Engineer: The target is a YbgC/YbaW family acyl-CoA thioester hydrolase from Bacteroidota: MDALGHVNNVIYIDYFQIGRGYYMNQASKTWDWFKHMFVIANISCNYVKEIKLDVKHPRIGVRISKMGGKSFEIEYAIVSEGENRDLILHAIGTSTQVMIDIKEKKTIEIPTWLREEVSGYEPSL

The starting binder is a 115-residue nanobody: QLQLVESGGGLVQAGGSMRLSCAASRNLILFVVGWHRQAPGKQRELVAKIVDEFGSEADSVKGRFTISRDNTKNTVYLQMNSLKVEDTAVYYCAAFDLRTQPEYWGQGTQVTVSS

Co-folded model of the target and the binder:
């Protein structure tokens, strides 16, 4: 919380981290955080509107927006509900995840099973 | 610097129920927590995973096992119902730090289901 009573920028990134965790668990039942690995090559957050002190449980939207050969991109949006039931956009962001073999720490192609499970979860890809 | 301690295992008759607990040395809000199991001669397999309040269970135990958490106690639970002999295994709690990416494992708790 900053001096103006707004959620600071670190909290937005924390929302992205939690949202990514949830998304991967839902998009791929086979995905195992202790067996499969990626590193985050970049993450960005564009702050659109402050989250005021009393906003509870802002919602995080997360989706894989692009599947490359060894990497995939995720898009994020932090929203809340306004007084007129309109959605208020607070932040948008992206991240690029690069697949890694967990034992050898070397980049690998996205496994076929992950492509298939994500495609089933995100048919518009 | 995260310690995980499993408890609640033991001997149970087939058809019975058991709840495993995974107590953490600190807050798990920014972690994915999973329960894994390893039966003798088999590879360790993921049984259930949870982030925030949203859990999911592997197909092999869906409808019988439920993962949950109590953040006020830094504890994650695995409720196991309708136990079968094939559920016999050592059950491990594990946590993956979503910010820094280290993983942490408990030492495991034995669950034995007798016919």
């Amino acid at each position: 919380m900053d001096a103006l009573g707004h959620v600071n920028n670190v909290i937005y990134i924390d929302y992205f981290q939690i949202g990514r965790g949830y998304y991967m668990n839902q998009a791929s039942k086979t995905w195992d955080w202790f067996k499969h690995m990626f590193v985050i090559a970049n993450i960005s957050c564009n702050y659109v509107k402050e989250i005021k002190l009393d906003v509870k449980h802002p919602r995080i939207g997360v989706r894989i927006s692009k599947m490359g050969g060894k990497s995939f991109e995720i898009e994020y949006a932090i929203v809340s509900e306004g007084e007129n039931r309109d959605l208020i956009l607070h932040a948008i962001g992206t991240s690029t995840q690069v697949m890694i073999d967990i034992k050898e720490k070397k980049t690998i192609e996205i496994p076929t099973w992950l492509r298939e499970e994500v495609s089933g979860y995100e048919p518009s890809l | 610097q995260l310690q995980l301690v499993e408890s609640g295992g033991g001997l149970v008759q087939a058809g019975g129920s058991m709840r495993l607990s995974c107590a953490a040395s600190r807050n798990l809000i920014l972690f994915v927590v999973g329960w894994h199991r390893q039966a003798p001669g088999k590879q360790r397999e993921l049984v259930a995973k949870i982030v925030d309040e949203f859990g999911s269970e592997a197909d092999s135990v869906k409808g019988r096992f439920t993962i949950s958490r109590d953040n006020t106690k830094n504890t994650v639970y695995l409720q196991m119902n309708s136990l079968k002999v094939e559920d016999t295994a050592v059950y491990y709690c594990a946590a993956f730090d979503l910010r820094t990416q280290p993983e942490y494992w408990g030492q495991g708790t034995q669950v034995t289901v007798s016919s």

How does it sit on the target?

Analyst: The structures and binding outcomes here are all computed, with none measured. Numbering runs sequentially along each chain, without an antibody scheme.

The nanobody covers a target helix and the loop after it. Binder H36, A94, F96, E103 and W105 surround target F34, while binder V32, F96 and L98 meet target W33. In CDR2, K49 hydrogen-bonds to the target loop's backbone, and V51 and F54 rest against target Y22. In CDR3, R99 forms a salt bridge with target D14. This design is our first reference, and any variant that improves on the reference replaces it.

Engineer: Does G55A, in CDR2, gain or lose affinity?

Analyst: It loses predicted affinity. Binder G55 has no steady contact with the target, yet the alanine variant cannot be placed reliably. Contacts don't explain this, though the loop may need a backbone shape that glycine adopts more easily.

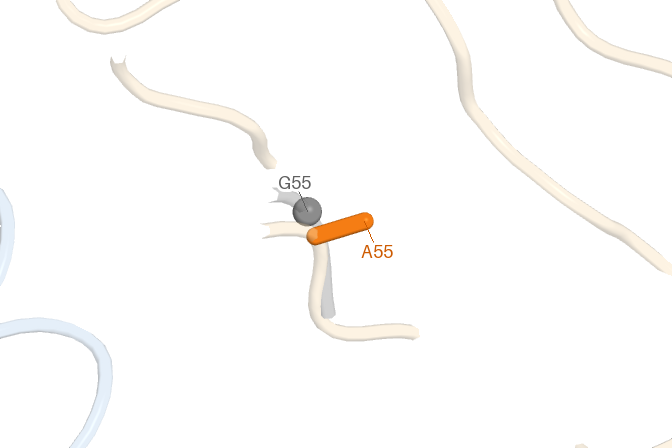
G55A is shown with the old side chain gray and the new one orange; target residues, blue in close-ups, are too distant to appear here. These views use one predicted model apiece and draw its polar contacts as dashes; the text follows the consensus of the predictions, so the two can differ.

Engineer: Is F54N, also in CDR2, a gain, a loss or neutral?

Analyst: A large predicted gain. Phenylalanine lies against target Y22, whereas asparagine lies against target Q26. Elsewhere, binder V32 and K49 add packing and a hydrogen bond, respectively, with target N25, and binder D59 gains a salt bridge to target K29. The smaller, polar residue may let the whole face settle closer. F54N joins the reference.

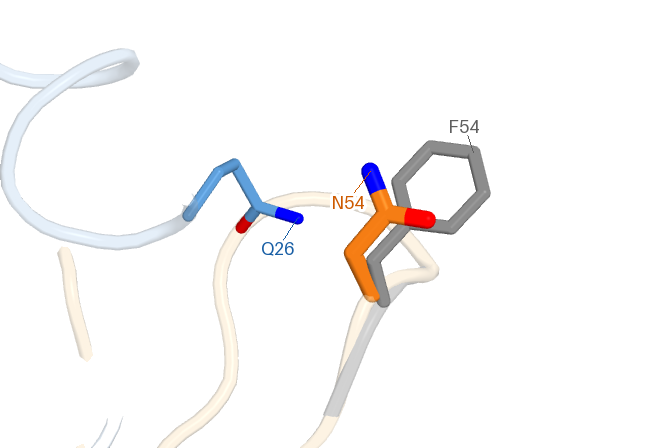
F54N is shown beside target Q26, with the old binder laid onto the new pose.

Engineer: What does D52G, in the same loop, do to binding?

Analyst: It greatly impairs predicted binding. Binder D52 only grazes target Y22, but with glycine no dependable pose emerges. So light a contact hardly explains the loss; the aspartate may help hold CDR2 in shape.

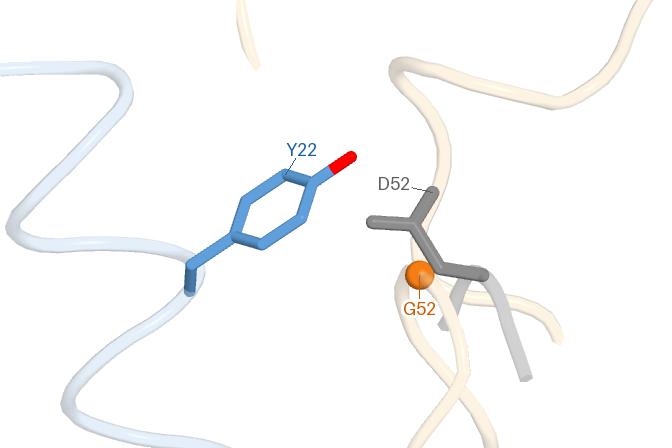
D52G is shown with target Y22.

Engineer: Would V32Y, in CDR1, tighten or loosen the grip?

Analyst: Loosen it, by prediction. Valine touches target N25 and W33, and tyrosine keeps both while reaching target F34. However, binder K49 loses its hydrogen bond to the backbone of target N25. The bulky ring may gain its contact at a neighbor's expense.

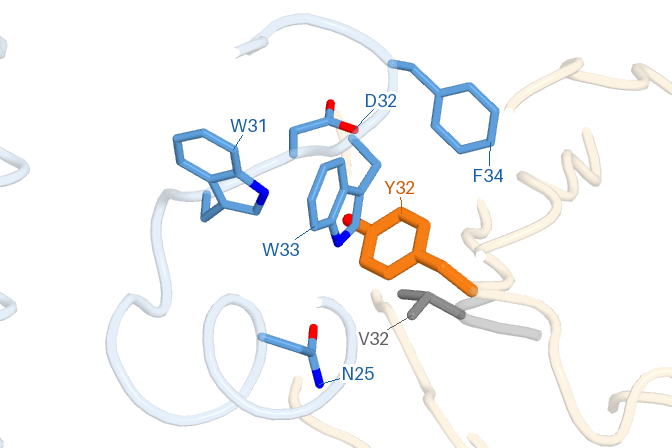
V32Y is shown with target N25, W31, D32, W33 and F34.

Engineer: Does F96Y, in CDR3, lose or gain affinity against the reference?

Analyst: It gains predicted affinity. Both rings sit against target W33 and F34, so the contacts don't reveal why. Tyrosine preserves the aromatic packing, and its hydroxyl may suit a partly exposed spot. The reference becomes F54N+F96Y.

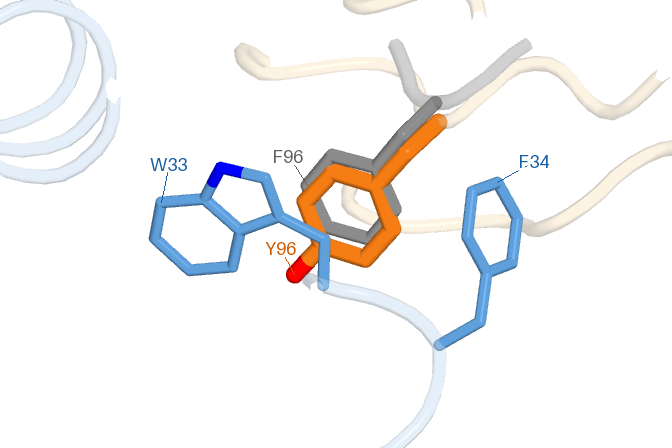
F96Y is shown with target W33 and F34.

Engineer: How would you label Y96A at that position?

Analyst: A large predicted loss. Alanine removes the ring that meets target W33 and F34, and the binder's placement becomes uncertain. Since phenylalanine and tyrosine both support a pose, I infer that these target aromatics need a broad surface opposite them.

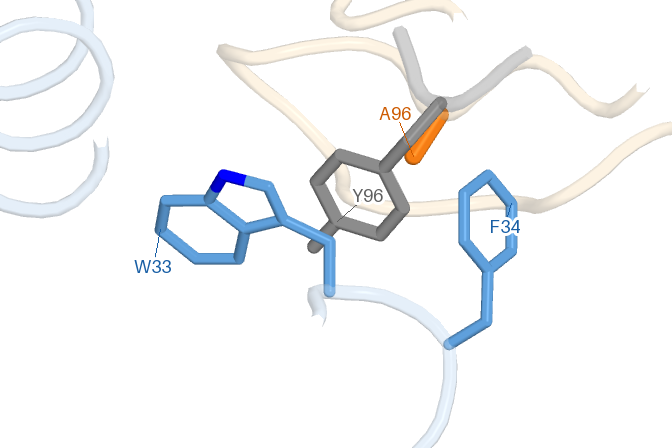
Y96A is shown with target W33 and F34.

Engineer: Explain what S56Y, in CDR2, does to binding.

Analyst: It impairs modelled binding. Serine just brushes target K29, while tyrosine presses against target Q26 and K29. Meanwhile, binder H36 loses its packing with target D32, and binder K49 its hydrogen bond to the backbone of target N25. As with V32Y, added bulk seems to disturb existing contacts.

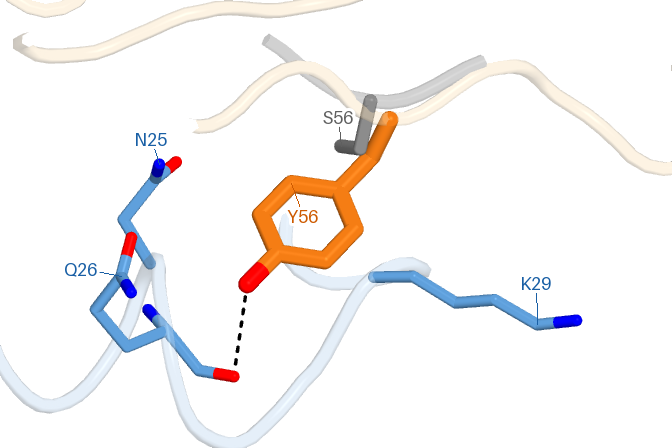
S56Y is shown with target N25, Q26 and K29.

Engineer: Would D52L tighten or loosen the hold?

Analyst: It is expected to loosen it greatly. Aspartate's slight contact with target Y22 gives way to a complex with no trustworthy arrangement. Both glycine and the similarly sized leucine fare badly, which suggests that aspartate's polarity or charge matters here.

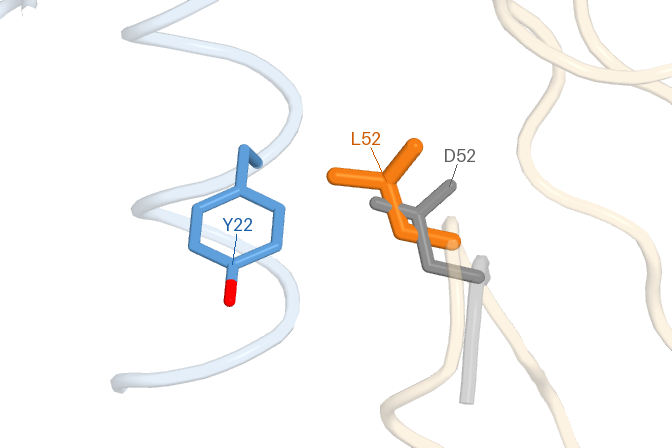
D52L is shown with target Y22.

Engineer: Does affinity rise or fall with L98N, in CDR3?

Analyst: Predicted affinity falls sharply. Leucine lies against target G21 and W33, and the asparagine variant finds no convincing pose. Glycine leaves an open patch on the helix, which leucine probably covers better than a shorter, polar side chain can.

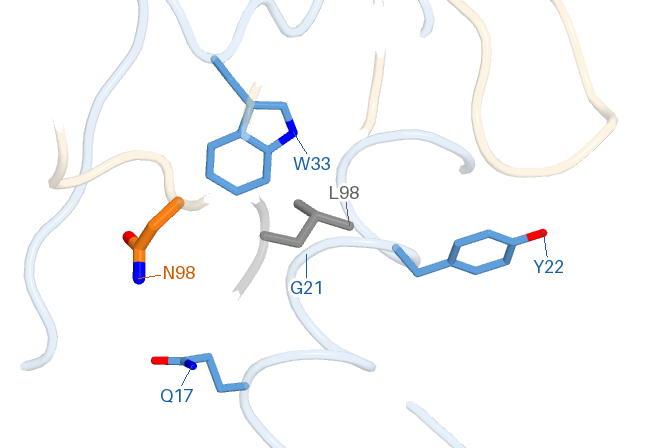
L98N is laid onto the earlier design's pose, with target Q17, G21, Y22 and W33.

Engineer: Gain, loss or neutral for the neighboring mutation R99G?

Analyst: A large computed loss. Binder R99 makes a salt bridge to target D14, touches target I18 and hydrogen-bonds through its backbone to target Q17. With glycine, the docking is unresolved. Losing the side chain and making CDR3 more flexible could both contribute.

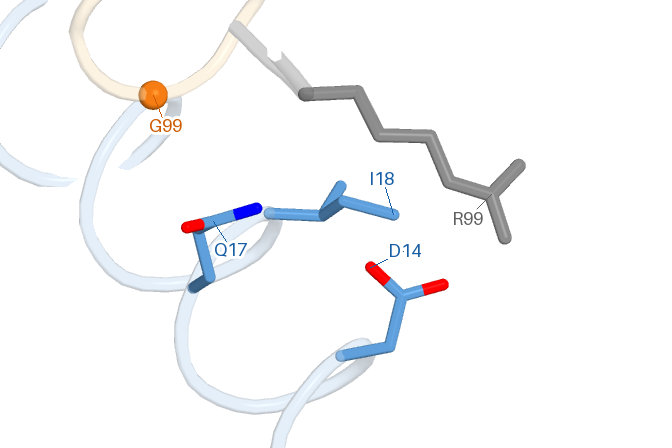
R99G is laid onto the earlier design's pose, with target D14, Q17 and I18.

Engineer: What does A94V, at the base of CDR3, do?

Analyst: It severely impairs predicted binding. Alanine sits against target F34, and valine leaves no reliable pose. Several binder residues already surround that ring, so there is probably no room for two more methyl groups.

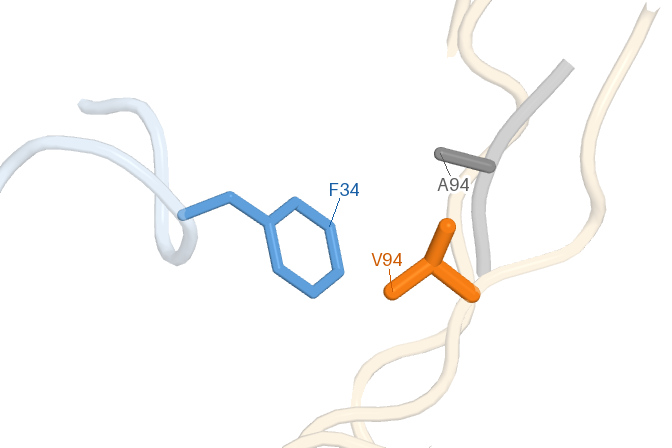
A94V is shown with target F34.

Engineer: Would R99D make the grip tighter or looser?

Analyst: Much looser, in the prediction. Arginine engages target D14, Q17 and I18, whereas the aspartate variant cannot be positioned with confidence. A negative charge replaces a positive one near the target's acidic D14, so repulsion plausibly adds to the cost of losing arginine.

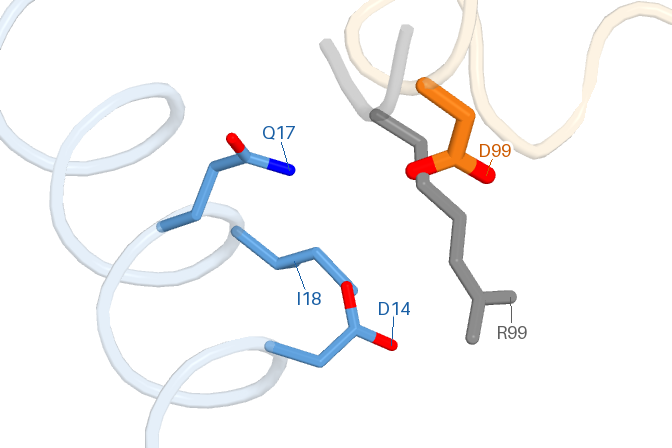
R99D is laid onto the earlier design's pose, with target D14, Q17 and I18.

Engineer: Does V51L, in CDR2, gain or lose affinity?

Analyst: It gains modelled affinity. Leucine touches target Y22 and N25 just as valine does, but the surrounding contacts change. Binder L30 and D52 now rest against target Y22, and D52 also hydrogen-bonds to it. Binder N54 gives up both a hydrogen bond it has to that tyrosine in the reference and its contact with target Q26. The longer side chain may encourage a snugger fit around the tyrosine. The reference becomes V51L+F54N+F96Y.

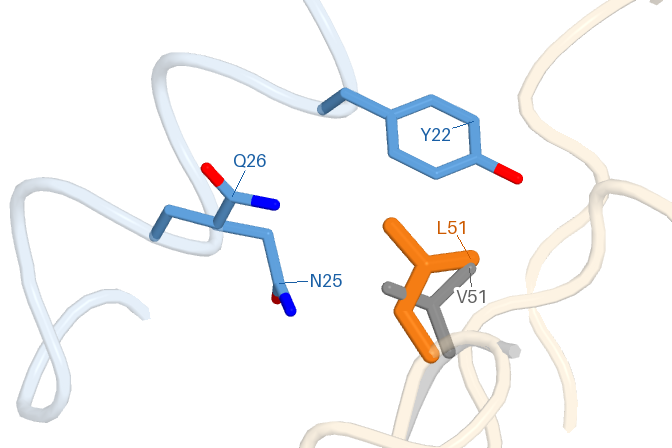
V51L is shown with target Y22, N25 and Q26.

Engineer: Is R99L a gain, a loss or neutral?

Analyst: A large predicted loss. In this reference, binder R99 retains only its backbone hydrogen bond to target Q17. Leucine keeps that and adds packing with target D14 and I18, while binder L98 gains a backbone hydrogen bond to target Q17. The contacts therefore don't explain the loss. Taken with glycine and aspartate, it suggests that positive charge helps here even without a steady salt bridge.

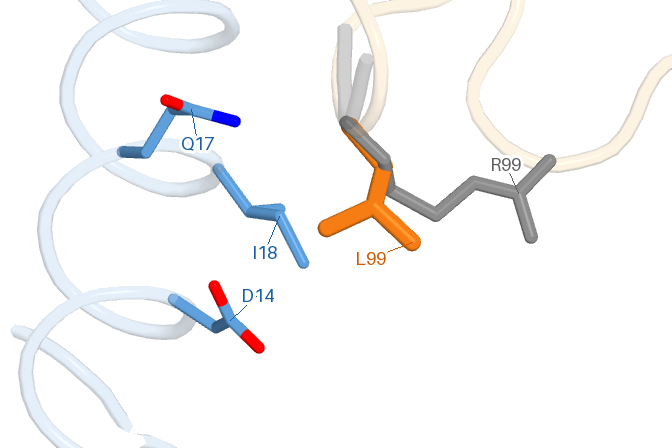
R99L is shown with target D14, Q17 and I18.

Engineer: How does K49E, in CDR2, affect binding?

Analyst: It strongly impairs computed binding. Lysine hydrogen-bonds to the backbone of target N25, S28 and W31 and to the N25 side chain, and lies along target K29. Glutamate only skims target N25, W33 and F34. The pose shifts, bringing new helix contacts but breaking others, along with the hydrogen bond from binder H36 to target D32. A carboxylate cannot donate hydrogen bonds to backbone carbonyls as lysine does, which likely costs the binder an anchor.

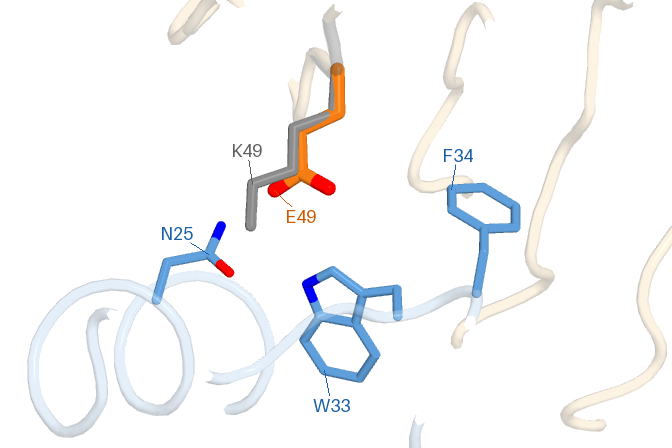
K49E is shown with target N25, W33 and F34, with the old binder laid onto the new pose.

Engineer: Would L98K tighten or loosen the grip?

Analyst: It is predicted to loosen it greatly. Binder L98 now contacts target G21, Y22 and W33, and with lysine no credible pose appears. Lysine has length but brings a charge to a largely nonpolar patch. Like L98N, this points to a need for hydrophobic packing.

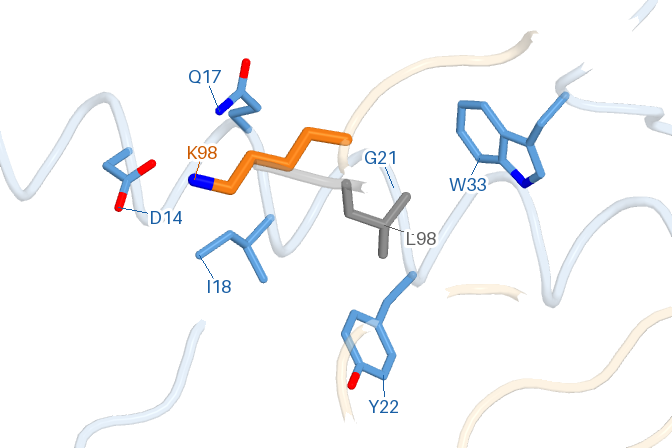
L98K is laid onto the earlier design's pose, with target residues including G21, Y22 and W33.

Engineer: Which design is best overall?

Analyst: V51L+F54N+F96Y, which has a confidently modelled interface and is predicted to bind far better than the start: QLQLVESGGGLVQAGGSMRLSCAASRNLILFVVGWHRQAPGKQRELVAKILDENGSEADSVKGRFTISRDNTKNTVYLQMNSLKVEDTAVYYCAAYDLRTQPEYWGQGTQVTVSS

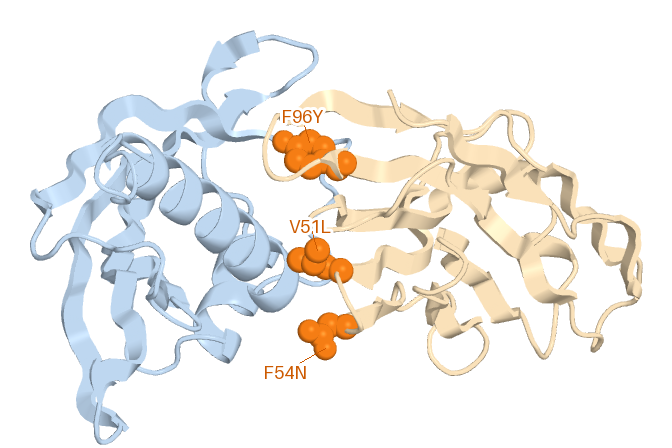
The whole final complex is shown with the target pale blue, the binder pale orange and the side chains changed by V51L+F54N+F96Y as orange spheres.

Engineer: What does this target want from a binder?

Analyst: The predictions favor a close fit around target W33 and F34: an aromatic ring at binder position 96, preferably tyrosine, a small alanine at 94 and a hydrophobic leucine at 98. They favor lysine at 49 to donate hydrogen bonds to the target backbone, and arginine at 99 near target D14. Around target Y22, they prefer leucine at binder position 51, aspartate at 52 and asparagine over phenylalanine at 54, with glycine kept at 55.

They argue against extra bulk at binder positions 32, 56 and 94, polar or charged residues at 98, and removing the ring at 96 or the charges at 49, 52 and 99.